Side-chain replacements in a nanobody against a Cyanovirin-N domain protein

Target, a Cyanovirin-N domain-containing protein from an unclassified Pseudogymnoascus (possibly one domain of it): MHFTGTALSLLLALPLPLANPCASGEIGIGYTVFTSIGTGPGGPGPTHVDSTIFADNCDTLDNAADRSNFCTASWSDGYGASCYENDALSVLVPGQLYFPCYKPSGNGLCGNFLFGHAQVFFCCQKLG

Starting nanobody: EVQLVESGGGLVQAGGSLRLSCVASGITLDDSLVAWYRQPPGNERDWVATIYKSRLYYADSVKGRFTVSRDNAKNTLYLQMNSLEPEDTATYYCWDERRNIWGQGTLVTVSS

Predicted structure:
Amino acid sequence: MHFTGTALSLLLALPLPLANPCASGEIGIGYTVFTSIGTGPGGPGPTHVDSTIFADNCDTLDNAADRSNFCTASWSDGYGASCYENDALSVLVPGQLYFPCYKPSGNGLCGNFLFGHAQVFFCCQKLG
Amino acid sequence: EVQLVESGGGLVQAGGSLRLSCVASGITLDDSLVAWYRQPPGNERDWVATIYKSRLYYADSVKGRFTVSRDNAKNTLYLQMNSLEPEDTATYYCWDERRNIWGQGTLVTVSS
């Protein structure tokens, strides 16, 4: 009987994400970095940097392959970013402009894959 | 040929008021997201206020003291700044989001 509360606390902690960089209802913008892993001769493939627009749960909403600057990336129709000196000021998704944008207080990490990571550089509020 | 021009900055004592103007030429501001940003000396550019369609938005630090408005007939954005504090000292810029263009800025200095 003495460990019942401890076990319940541990179970509740396991299913929740620990570090979403943006608040609920916000949009993130940043990068997905990964390395192709080759098992044949020649070793690992090159590192890729994609510009990425993220949902508040770190799901990818749009991705611009091989673009290391989200301010100049070529987004899908209805997606975009407006910037000042490489800082995002607003992010467009279909039907909704998100503003203002701010840097997350933490490291912005949206997961850590075996051969890469995703990182949010700016969170953008849904004011309009 | 497309430009935004701010004016109305100057030196004012704490508690005072100023009204900034941003005149657009070569574009129409009517439905654009247009915003005021400010850059304090030695710092990054911070969001102040936005007018977007018929809605007004303010940073928490200026709510209740600043009012943004637009005069479509003059193609002009205004920022009325009341109860000014020394922390409001900055160069103030207007921004048109759709075209990603900025004005040259107007300096506001609030003395204690």

The site comprises target strand residues S82, C83, Y84, D87, L89, S90, L97, F99 and P100, with K103, L127 and G128 in loops. The nanobody meets it with all three CDRs and several framework residues, numbered sequentially rather than by an antibody scheme. All structures and binding outcomes here are computational predictions, not laboratory measurements. Each variant is compared with the parent, the best design up to that point.

1. What does N100E do in the binder's CDR3? Result: The modelled interaction gets weaker. N100 hydrogen-bonds to the backbone of target C83, whereas E100 only rests against target S82. An amide can both donate and accept hydrogen bonds, so the longer, charged glutamate probably suits that backbone less well.

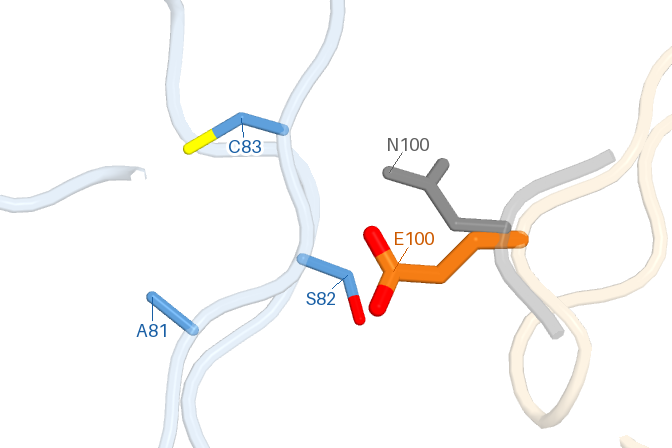
N100E near target A81, S82 and C83, with the old side chain gray, the new one orange and target residues blue. Here and below, any dashes link polar atoms that lie close in one sampled model; the description keeps to bonds found in a majority of the models.

2. What happens if CDR3 takes E97D instead? Result: Predicted binding is much weaker. The binder's E97 hydrogen-bonds to target S82 and S90 and lies against S90 and L97; with aspartate, the model finds no reliable placement for the nanobody. The charge is unchanged, which suggests that glutamate's extra methylene matters.

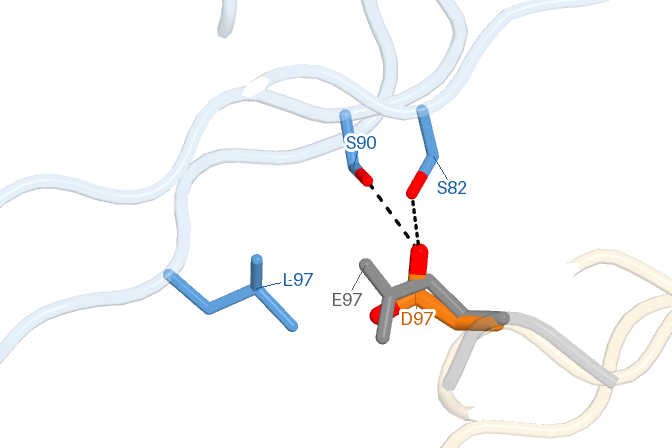
E97D with target S82, S90 and L97.

3. How does the binder fare with N100R? Result: The predicted effect is strongly negative. The parent's hydrogen bond to the target C83 backbone gives way to an uncertain binding arrangement. Longer side chains of both charges do worse here, so a compact, neutral amide seems the better fit.

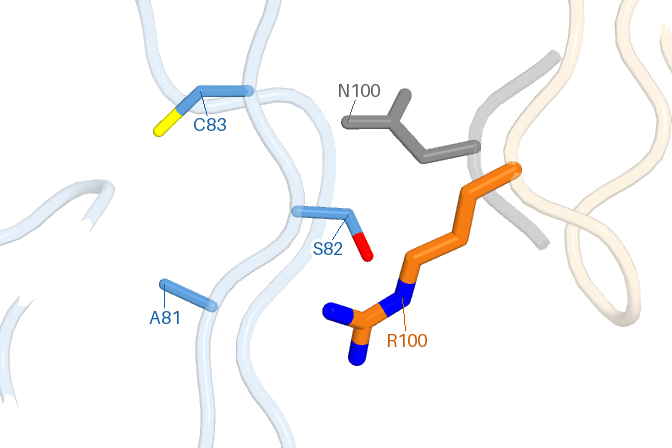
N100R beside target A81, S82 and C83.

4. What is the effect of Y52L in CDR2? Result: By the model, this variant is far less likely to bind. The binder's Y52 sits against target L97 and F99, and the leucine variant has no dependable docked structure. Leucine is hydrophobic too, but probably cannot cover this patch as a broad aromatic ring does.

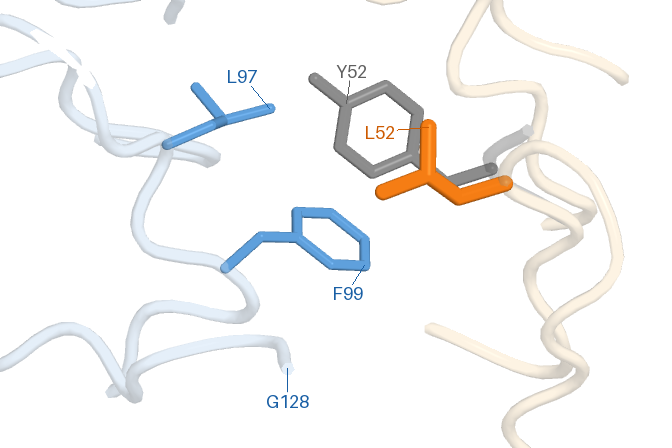
Y52L with target L97, F99 and G128.

5. What follows from R98M in CDR3? Result: The modelled interaction gets much weaker. The binder's R98 makes no lasting contact with the target, yet methionine leaves the complex poorly defined. Contacts do not explain this; the arginine might help shape the loop that presents its neighbour E97.

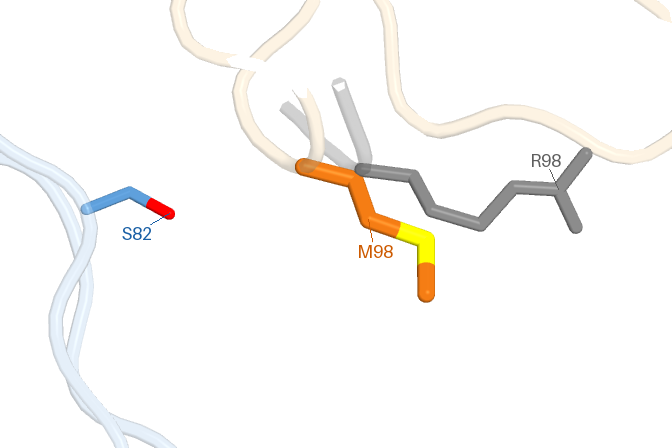
R98M near target S82, with the variant overlaid on the parent's pose.

6. How does Y57D in CDR2 change things? Result: Predicted binding is far weaker. The binder's Y57 spans target F99, L127 and G128, while the aspartate variant cannot be placed with confidence. A short, charged group is presumably a poor substitute for a ring on this largely nonpolar surface.

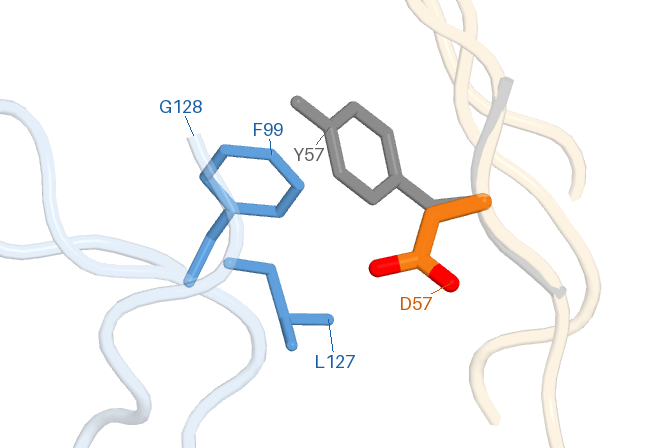
Y57D overlaid on the parent's pose, with target F99, L127 and G128.

7. What does T50I, also in CDR2, bring? Result: The predicted effect is negative. The binder's T50 touches target F99, and with isoleucine the nanobody's position becomes uncertain. Extra hydrophobic surface might seem apt beside a phenylalanine, but the space may be too tight, or threonine's hydroxyl may have a structural role.

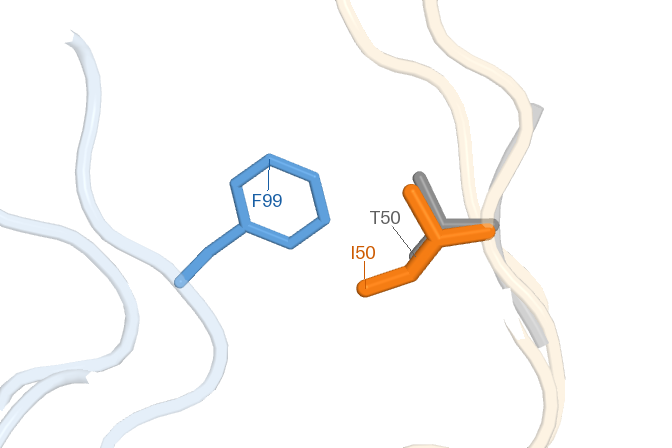
T50I beside target F99, superimposed on the parent's pose.

8. And T50K at the same position? Result: The binder is much less likely to bind, by the model. No convincing complex emerges to replace the one in which T50 meets target F99. Lysine plausibly brings two problems, excess length and a charge that would be partly buried.

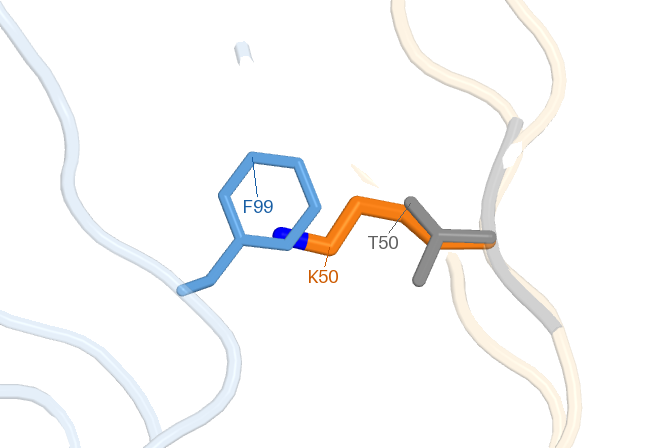
T50K and target F99, shown in the parent's pose.

9. What comes of L33K in CDR1? Result: The modelled interaction weakens sharply. The binder's L33 makes a nonpolar contact with target F99, and the lysine variant has no well-defined way of docking. The likely cost is exchanging a branched hydrocarbon for a flexible chain whose charged tip prefers water.

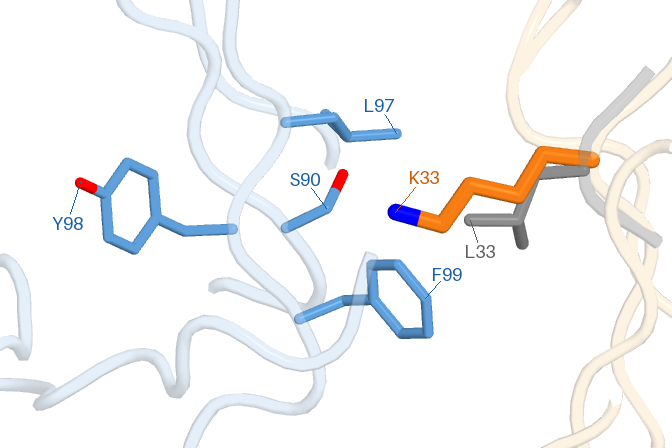
L33K laid onto the parent's pose, with target S90, L97, Y98 and F99.

10. How does the binder respond to T50N? Result: Predicted binding is much weaker. Threonine lies against target F99, but asparagine gives no trustworthy arrangement. Since nonpolar, charged and neutral polar replacements all do worse, the position appears to favor threonine's particular small, branched shape.

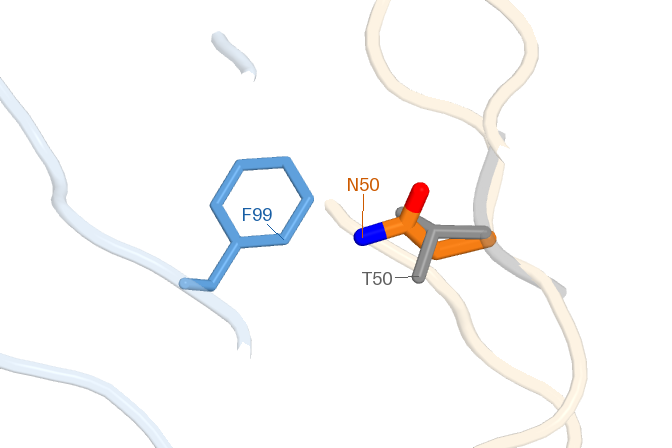
T50N next to target F99, overlaid on the parent's pose.

11. What does R55K do in CDR2? Result: The modelled interaction gets stronger, and this variant becomes the parent. Neither arginine nor lysine touches the target consistently, and the positive charge is kept. Elsewhere, the binder's E97 gains a packing contact with target S82. A small shift in how the nanobody sits could be responsible, but the contacts show no direct cause.

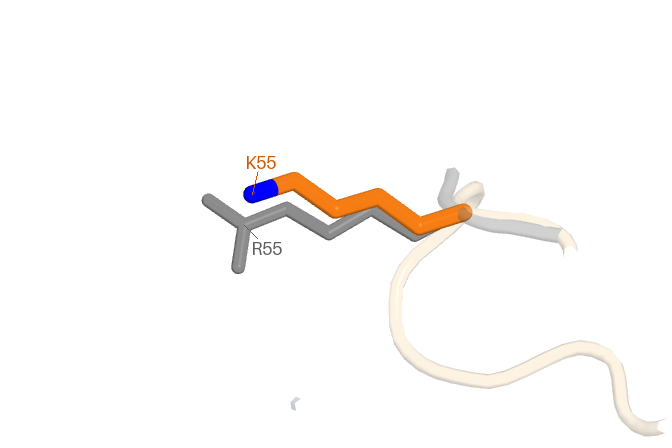
R55K, with no target residue near enough to be drawn.

12. With K55 in place, what is the effect of Y52L? Result: The predicted effect is again strongly negative. Where the binder's Y52 covers target L97 and F99, L52 makes no persistent contact. Binder W47 also loses target L127, and binder E97 no longer nestles against target S82. These wider losses suggest that the tyrosine helps seat the whole binding face.

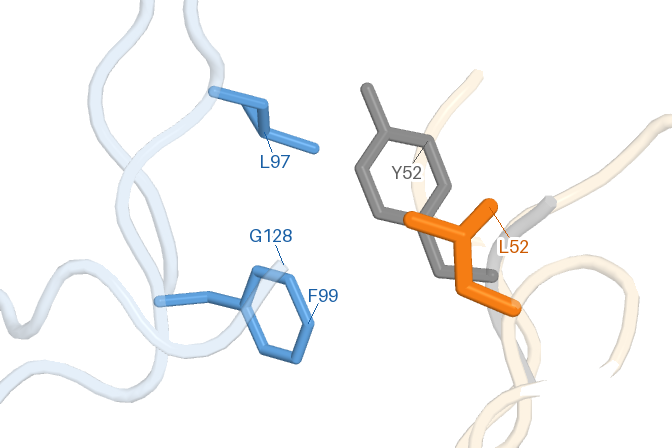
Y52L in the K55 design, with target L97, F99 and G128.

13. What about Y52V? Result: By the model, binding is far less likely. The parent's ring lies on target L97 and F99, while valine leaves the docking unresolved. Valine is shorter still than leucine, supporting the inference that hydrophobicity is not enough without tyrosine's reach and flat surface.

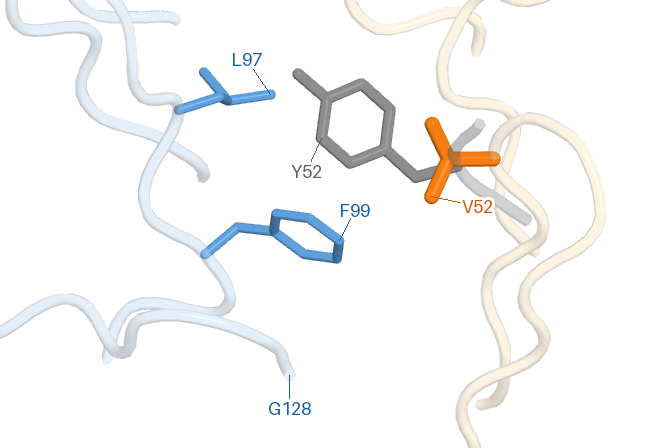
Y52V alongside target L97, F99 and G128.

14. What happens with L33V in CDR1? Result: Predicted binding becomes much weaker. In this parent, the binder's L33 touches both target L97 and F99; the valine variant settles into no reliable complex. Taken with L33K, this suggests that the position needs both a nonpolar tip and enough length to reach the patch.

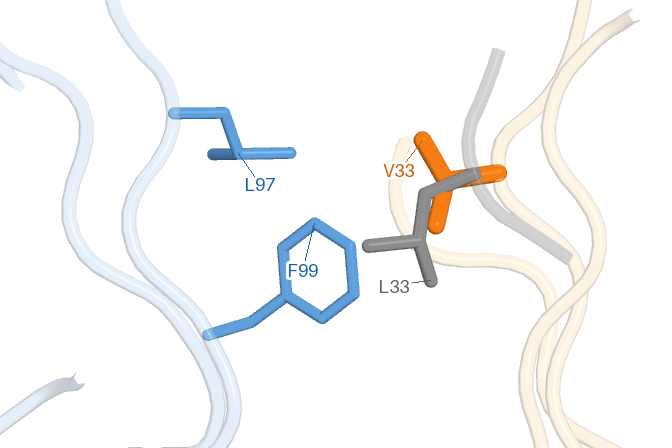
L33V with target L97 and F99.

15. How does V34H, one residue along in CDR1, fare? Result: The predicted effect is positive, and H34 joins K55 in the parent. Neither valine nor histidine holds a contact with the target, so the interface offers no direct explanation. Histidine may influence how the neighbouring L33 is presented, though that is conjecture.

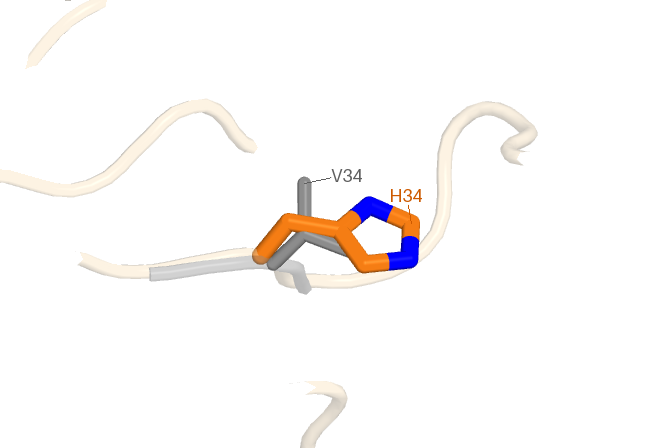
V34H, with no target residue within drawing distance.

16. What does E97F do to the new parent? Result: The modelled interaction gets far weaker. The binder's E97 hydrogen-bonds to target S82 and S90 and presses against S82 and L97, while phenylalanine yields no credible placement. Its side chain cannot form those hydrogen bonds and is probably too bulky beside the serines.

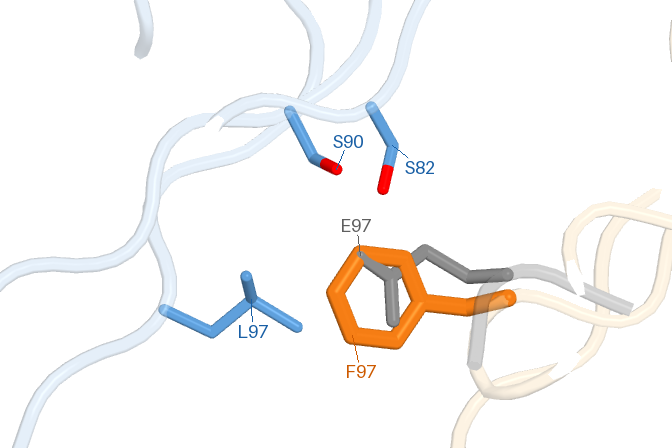
E97F superimposed on the parent's pose, with target S82, S90 and L97.

17. With H34 and K55 present, what is the effect of E97D? Result: Predicted binding is weaker. The binder's D97 keeps the hydrogen bonds to target S82 and S90 and adds a backbone hydrogen bond with S82, but lacks glutamate's packing against S82 and L97. More hydrogen bonds need not make a better interface: the longer side chain seems to earn its place through close fit as well.

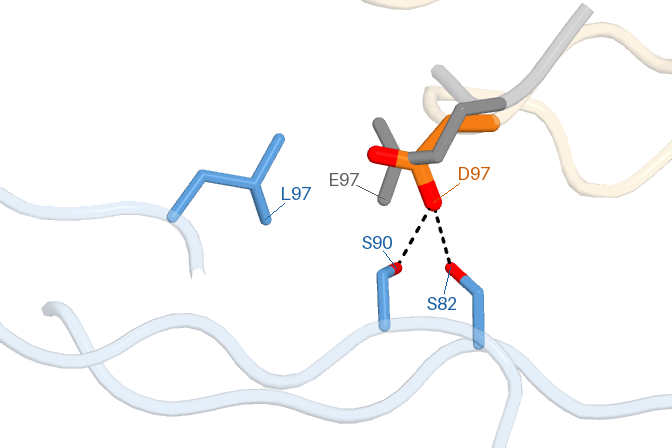
E97D in the H34 and K55 design, with target S82, S90 and L97.

The best design overall carries V34H and R55K. Its predicted binding is much stronger than that of the starting nanobody, and its interface is modelled with confidence.

Final nanobody: EVQLVESGGGLVQAGGSLRLSCVASGITLDDSLHAWYRQPPGNERDWVATIYKSKLYYADSVKGRFTVSRDNAKNTLYLQMNSLEPEDTATYYCWDERRNIWGQGTLVTVSS

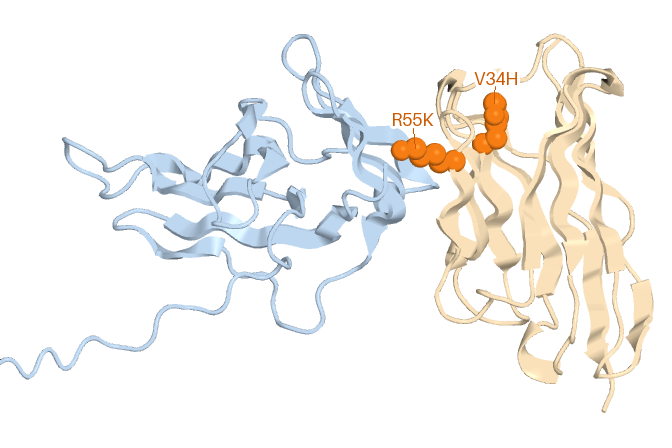
The whole final complex, with the target pale blue, the binder pale orange and the side chains that differ from the start as orange spheres.

The predictions favor a binder that closely covers the nonpolar patch at target L97 and F99, using leucine at binder position 33, threonine at 50 and tyrosines at 52 and 57, the latter extending to target L127 and G128. At the polar part of the site, they favor glutamate at binder 97 for target S82 and S90, and asparagine at binder 100 for the target C83 backbone.

The binder's framework supplies further contacts whose importance is untested. Y37 and W102, along with W95 of CDR3, meet target L89; R45 and W102 meet target Y84; and W47 meets target P100 and L127. Binder E44 forms a salt bridge with target K103, though it also lies near the like-charged target D87.

By the model, the things to avoid are charges or shorter side chains facing target F99, bulkier residues at binder 50, an aromatic ring at binder 97 and charged replacements at binder 100. Positions without steady target contact also count: the predictions favor keeping the binder's R98 and adopting H34 and K55, for reasons the contacts leave open.